Side-chain substitutions in a minibinder against RsfS

The target, the bacterial ribosomal silencing factor RsfS: MDSKKIAIICAKIADEKKAQDIVILDVDKISSITDYFVICSAINERQLHAIADEIDKEMKKISVKKFGMEGYREAKWVLIDYGDFIVHIFEKEIRSYYDLELLWGDAPKVEW

The starting design, a helical minibinder of 92 residues: SLLEKIKSLIEDMMKRMPDNKEVMRKLNKALEMIKDYEELVEEEGENEEVKRKFFRALGRLMMRILMLVALASPEQPDKLADRAYKIKNKKN

A model of the two together, with the target as the first chain:
């Protein structure tokens, strides 16, 4: 399955779980380690876990390999490594602190 | 070589954070991946697609390690310093 289409599925799952400020960045031309970032915000730990859990569940259903997940317990910033795309789920205040969009702000956004 | 530089970085990080079990486990995994790749190259020669896949996987693992190191900082004295460190390592 096309990694762009799968990244879009992740964004739609996050939207269903009421995540805020959902963006998909096409980082293929500026990053050598992956092709897309799916970035979103959660207002609290419970919602952050719900987003991460639902994405994990749906990716397993379609046999998308997870290479790792970091930060789940702390629920401030969760990174899920799917290889050709990476999902970032931030608690709202933490997102502005690390500001991944500033670092990759010139990357094209994917319509989802 | 790029692999020798990455090995040196891994070994330096292991010396600096020997008590962080999660970071150490991932650093050891990175060394194992490098060893396996070097043995494959020695036995079968370089293959560009295998090399590309290896460096992408190693790079993502190194990114996850650096995220954990950034999050494990007991103090957050400068948000810009954390951003600069993270940018530098993602570009490698």
């Amino acid at each position: 399955m096309d990694s762009k289409k799968i990244a879009i599925i992740c964004a739609k799952i996050a939207d269903e779980k009421k995540a805020q400020d959902i963006v998909i960045l096409d980082v293929d031309k500026i990053s050598s380690i992956t092709d897309y970032f799916v970035i979103c915000s959660a207002i609290n730990e419970r919602q952050l876990h719900a987003i991460a859990d639902e994405i994990d569940k749906e990716m397993k259903k379609i046999s998308v390999k997870k290479f790792g997940m970091e930060g789940y317990r702390e629920a401030k910033w969760v990174l899920i490594d799917y290889g050709d795309f990476i999902v970032h789920i931030f608690e709202k205040e933490i997102r502005s602190y690390y500001d991944l969009e500033l670092l990759w702000g010139d990357a094209p956004k994917v319509e989802w | 070589s790029l692999l020798e530089k990455i090995k040196s970085l891994i070994e330096d990080m292991m010396k600096r954070m020997p008590d962080n079990k999660e970071v150490m486990r991932k650093l050891n995994k990175a060394l194992e991946m490098i060893k396996d790749y070097e043995e494959l190259v020695e036995e079968e020669g370089e293959n560009e697609e295998v090399k590309r896949k290896f460096f992408r996987a190693l790079g993502r693992l190194m990114m996850r390690i650096l995220m954990l190191v950034a999050l494990a900082s007991p103090e957050q004295p400068d948000k810009l310093a954390d951003r600069a460190y993270k940018i530098k390592n993602k570009k490698n």

The site on RsfS spans strands, loops and helices. The strands present hydrophobic F37, W77 and L79 along with acidic E70 and D81. A loop running from D28 to D35 includes S32 and I33, while Y97, Y98, L100 and L103 lie in helical segments just before W104. All structures and binding outcomes here come from computation, and none has been measured.

Round 1. Q76F, in the binder's fourth helix, leaves predicted binding about the same. The starting design cannot be placed reliably on RsfS, and in the variant the new phenylalanine makes no consistent contact with the target. A larger hydrophobic side chain presumably offers little without a surface to rest on. The start remains the best design so far.

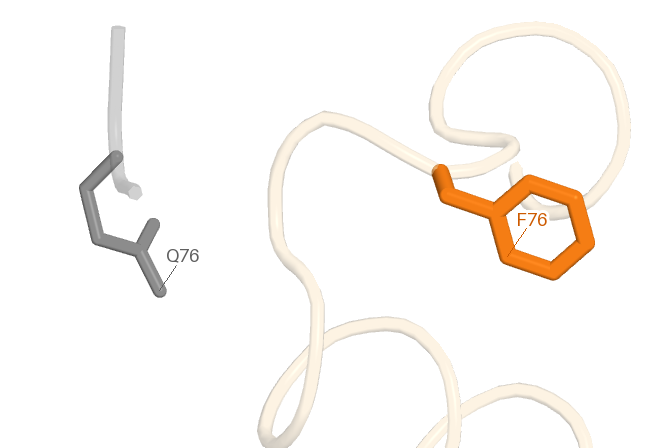
Q76F is shown with the old binder laid onto the new pose, the old side chain gray and the new one orange, with no target residue (blue in close-ups) near enough to draw. Here and below, any dashes link polar atoms that lie close in one sampled model; the text follows the consensus of the predictions, so the two can differ.

Round 2. K26R, in the second helix, gives neither a better nor a poorer predicted binder. The substitution keeps the positive charge while exchanging an amine for a guanidinium group. Neither version has a dependable binding pose, so there are no contacts to compare, and K26 stays.

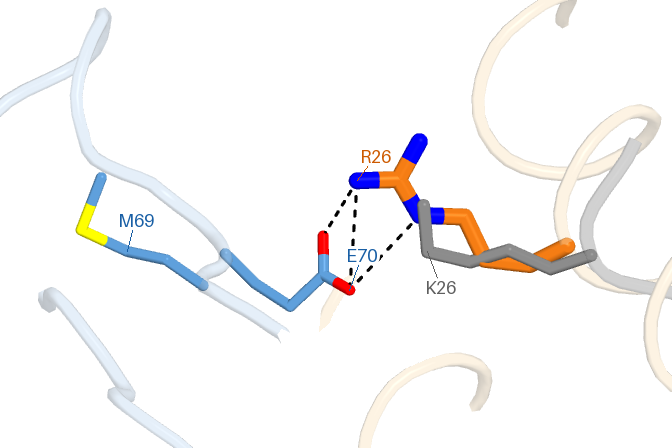
K26R is shown with target residues M69 and E70.

Round 3. R56F, in the third helix, makes a poorer predicted binder than the start. A flexible, charged side chain becomes an aromatic one, but the placement on RsfS is uncertain both before and after, so contacts cannot explain the decline. The substitution is dropped.

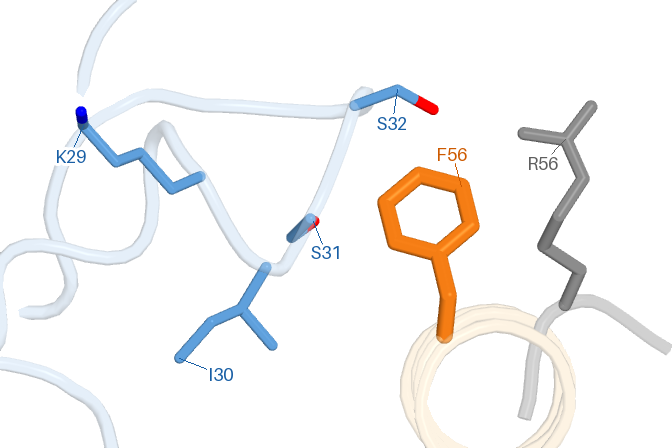
R56F appears with target K29, I30, S31 and S32, the old binder laid onto the new pose.

Round 4. With D82E, in the fourth helix, the prediction is essentially unchanged. The acid grows by one methylene group and finds no steady partner on the target. The start is still the best design so far.

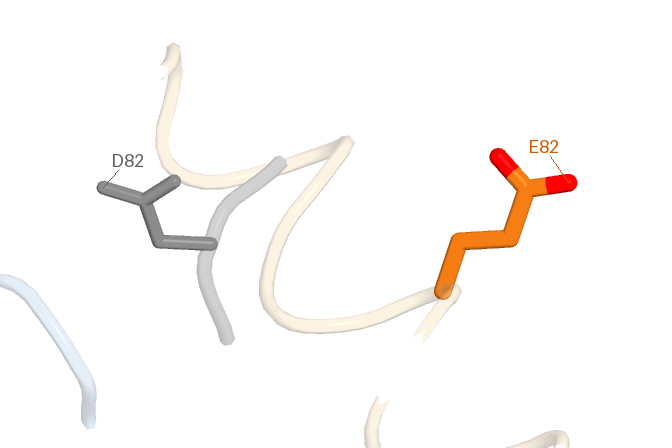
D82E is shown with the old binder overlaid on the new pose and no target residue close enough to draw.

Round 5. M67V, in the third helix, yields a better predicted binder. The design now takes up a defined position, with its V67 resting against target W77 and L79. Both side chains are hydrophobic, so shape is the likely difference: compact, branched valine may fit this strand surface where the longer methionine does not. M67V is carried forward.

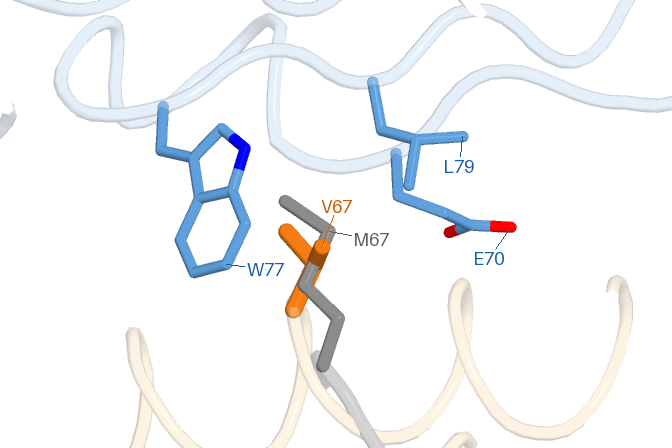
M67V is shown beside target E70, W77 and L79.

Round 6. Adding A81S, in the fourth helix, makes little difference to predicted binding. The alanine touches target L103, whereas the more polar serine has no lasting contact, and a hydrogen bond from the backbone of binder E75 to target Y97 also disappears. These contacts seem to contribute little. The best design so far keeps A81.

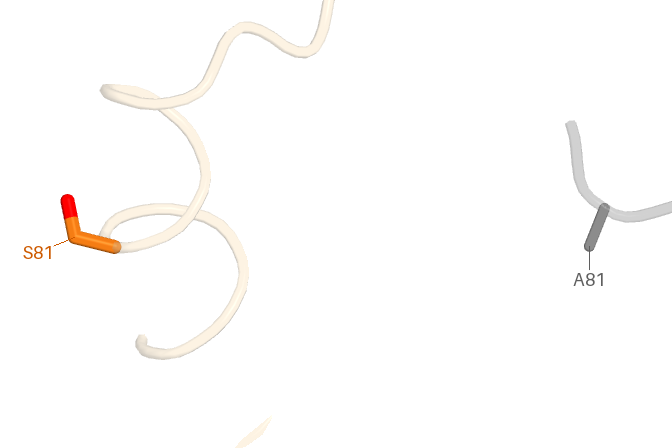
A81S is shown with the old binder superimposed on the new pose and no target residue within drawing range.

Round 7. V67A produces a far poorer predicted binder. Trimming this third-helix side chain to a methyl group removes the branches that meet target W77 and L79, and the design no longer docks reliably. Together with round 5, this suggests a narrow preference in size, with alanine too small and methionine too long or flexible. V67 is retained.

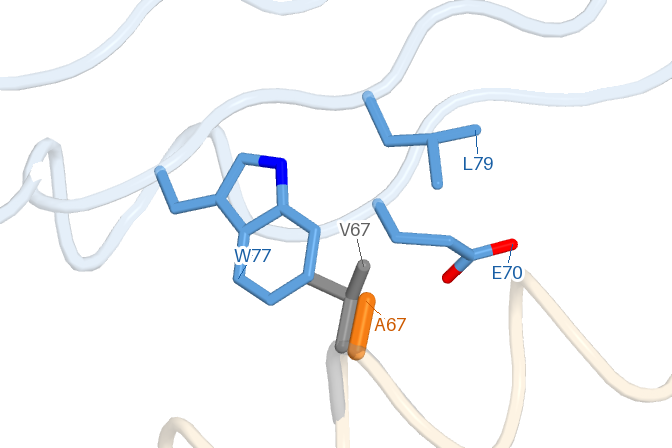
V67A is shown beside target E70, W77 and L79.

Round 8. With K88F, in the fourth helix, the design is a far better predicted binder. The lysine lies against target I30 and W104 and hydrogen-bonds to the backbone of L103. The phenylalanine instead meets target I33, while its backbone forms hydrogen bonds with S32. A hydrophobic side chain probably suits I33 and helps seat the main chain along this loop. Elsewhere, binder Y85 gains contact with target L103, binder P77 replaces L80 against target Y98, and the backbone hydrogen bond to target Y97 passes from binder E75 to P74. The best design so far becomes M67V+K88F.

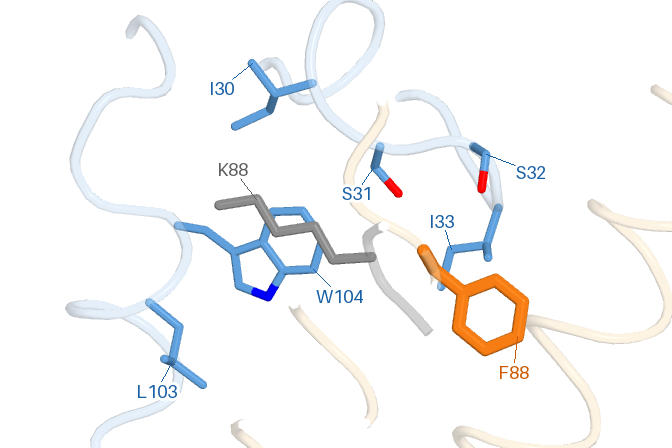
K88F is shown among target I30, S31, S32, I33, L103 and W104.

Round 9. P77Y, early in the fourth helix, gives a much better predicted binder. The proline touches target Y97 and Y98, and the tyrosine only Y98, so the local contacts alone do not explain the gain. Farther away, binder R64 gains a salt bridge to target E70, binder M63 reaches target W104, and binder D78 hydrogen-bonds to target Y97. Backbone hydrogen bonds from binder A70 and P74 are lost, as is the contact of binder L71 with target K76. Exchanging rigid proline for an aromatic residue may let both helices settle more favorably. The best design so far is now M67V+P77Y+K88F.

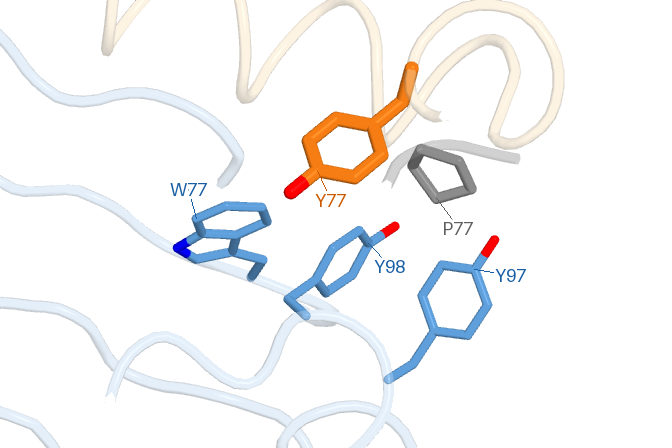
P77Y is shown with target W77, Y97 and Y98.

Round 10. K90E, in the binder's C-terminal loop, is about as good a predicted binder as the best design so far. The lysine lies along target I30, S31 and S32, with hydrogen bonds to the backbone of D28 and I30. Glutamate trades these for a hydrogen bond from its own backbone to target S32, while binder N89 picks up contacts with target I30 and W104. The tail seems able to rearrange around a reversed charge. K90 stays.

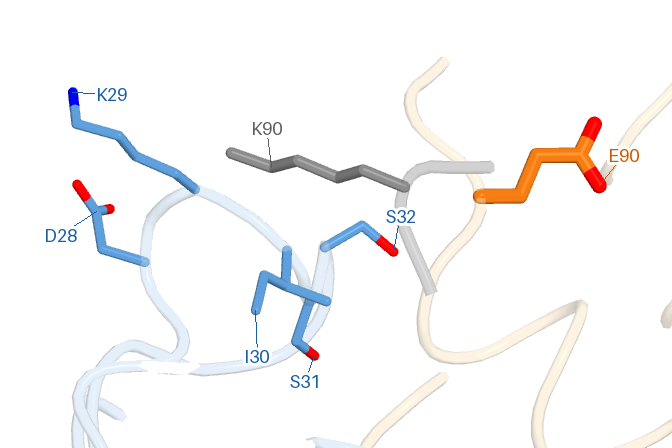
K90E is shown beside the target loop from D28 to S32.

Round 11. R56L results in a poorer predicted binder. In the best design so far, this third-helix arginine touches target I33 and T34 and forms salt bridges with D35 and D84. Leucine keeps only the I33 contact, and binder M63 and Y85 lose contact with target W104 and L100, respectively, though new contacts appear elsewhere. Since phenylalanine also fares worse here, the positive charge probably matters beside these acids. R56 is kept.

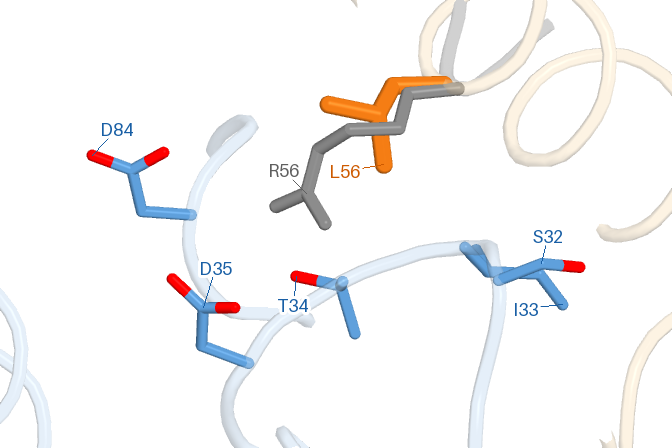
R56L is shown with target S32, I33, T34, D35 and D84.

Round 12. Predicted binding holds roughly level with F88I. The phenylalanine now touches target I33 and W104, and its backbone hydrogen-bonds to S31 and S32. Isoleucine retains just the packing against I33, while binder N89 shifts its hydrogen bond from target W104 to S31. Hydrophobic contact with I33, which lysine lacks, may therefore count for more than the aromatic ring itself. F88 remains in place.

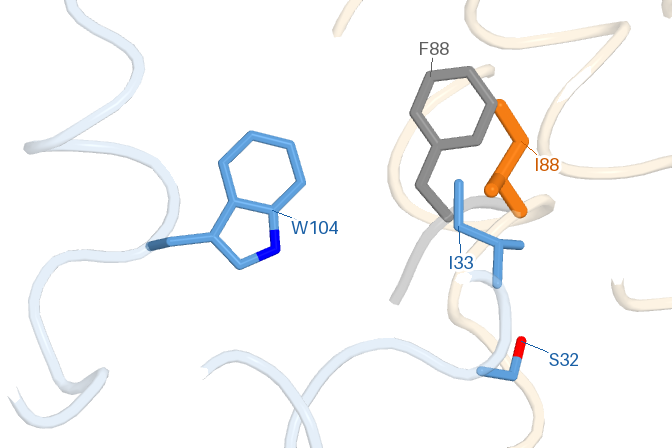
F88I is shown with target S32, I33 and W104.

Round 13. K90Q gives a comparable predicted binder. Like glutamate, glutamine gives up the lysine's contacts along the target loop and hydrogen-bonds through its backbone to target S32, while binder N89 comes to rest on target W104. Positive, negative and neutral side chains fare alike, which suggests that charge matters little at this position. The substitution is not carried forward.

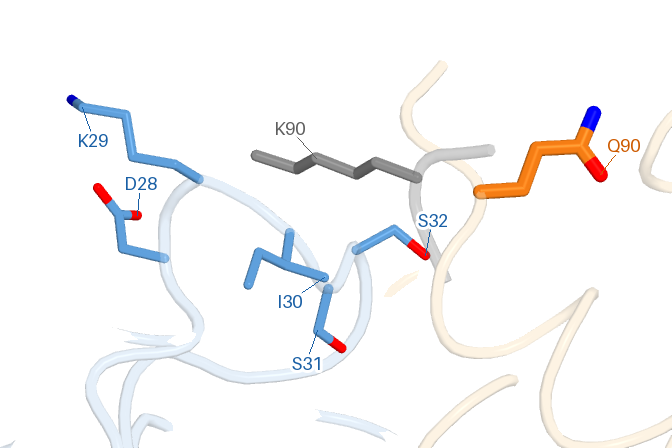
K90Q is shown beside the target loop from D28 to S32.

Round 14. R60H, in the third helix, makes a far poorer predicted binder. The arginine lies against target I33, D81, G83 and I86 and forms a salt bridge with D81. Histidine, shorter and mostly uncharged, loses both the bridge and the I86 contact, although it hydrogen-bonds to the backbone of target I33 and G83. Binder R56, M63 and R64 also lose some packing, so R60 may help position the whole helix. The arginine stays.

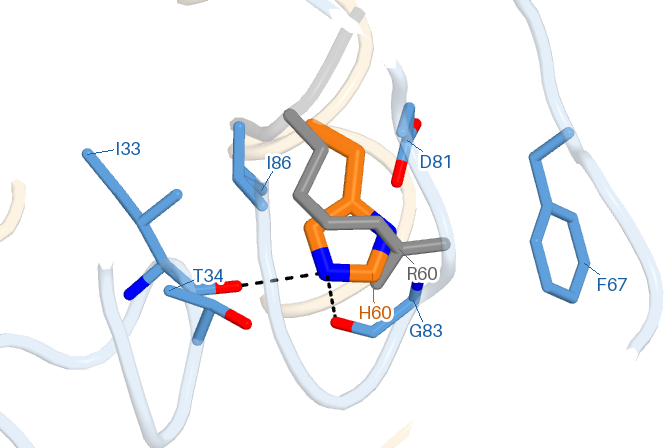
R60H is shown with target I33, T34, F67, D81, G83 and I86.

Round 15. With R60D, the design is a much poorer predicted binder. The salt bridge gives way to a negative charge close to target D81, which is likely to be repulsive. Binder M63 also loses its contacts with target F37, L79 and W104 and meets L100 instead, suggesting that the disturbance spreads into the hydrophobic part of the interface. R60D is set aside.

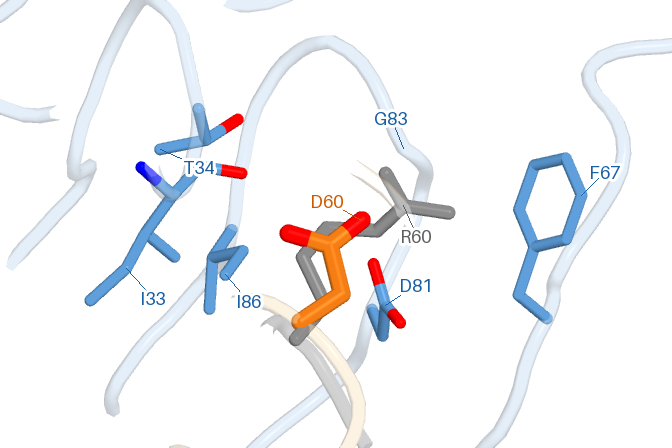
R60D is shown with target I33, T34, F67, D81, G83 and I86.

Round 16. R60Y is a far poorer predicted binder than the best design so far. Tyrosine touches target I33, T34, D81 and G83 and hydrogen-bonds to the backbone of I33 and G83, yet bulk and hydrogen bonding apparently cannot stand in for arginine. Histidine, aspartate and tyrosine all lack the salt bridge to target D81 and the contact with I86, making those losses the likeliest shared cause. R60 is retained.

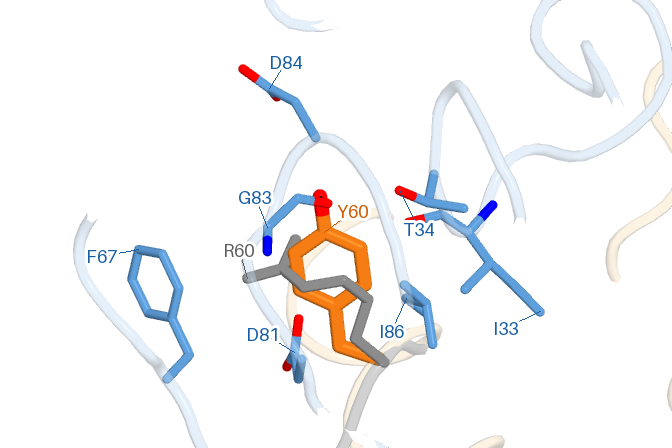
R60Y is shown with target I33, T34, F67, D81, G83, D84 and I86.

The best design overall is M67V+P77Y+K88F, a far better predicted binder than the start, with a confidently modelled interface: SLLEKIKSLIEDMMKRMPDNKEVMRKLNKALEMIKDYEELVEEEGENEEVKRKFFRALGRLMMRILVLVALASPEQYDKLADRAYKIFNKKN

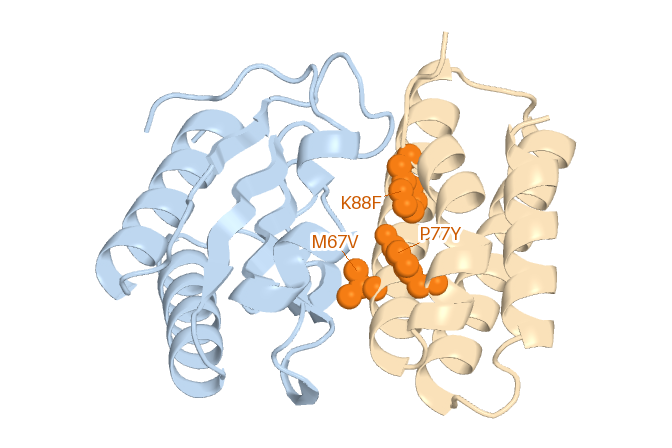
The whole final complex has RsfS in pale blue and the binder in pale orange, with orange spheres for the side chains that differ from the start.

The predictions favor a third helix that offers positive charge to the target's acids and well-fitted hydrophobic side chains to its strands. Arginine is preferred at binder position 56, facing target D35 and D84, and especially at position 60, facing target D81. Position 67 does best with valine against target W77 and L79. In the modelled complex, binder M63 extends this hydrophobic packing and binder R64 bridges to target E70 and D81, though neither is tested by substitution.

On the fourth helix, the predictions favor tyrosine over proline at binder position 77, against target Y98, and a hydrophobic residue such as phenylalanine or isoleucine at position 88, against target I33. Binder position 90 tolerates lysine, glutamate or glutamine. The choices they disfavor are alanine or methionine at 67, lysine at 88, a hydrophobic replacement for R56, and giving up R60, whether for a ring or for an acid.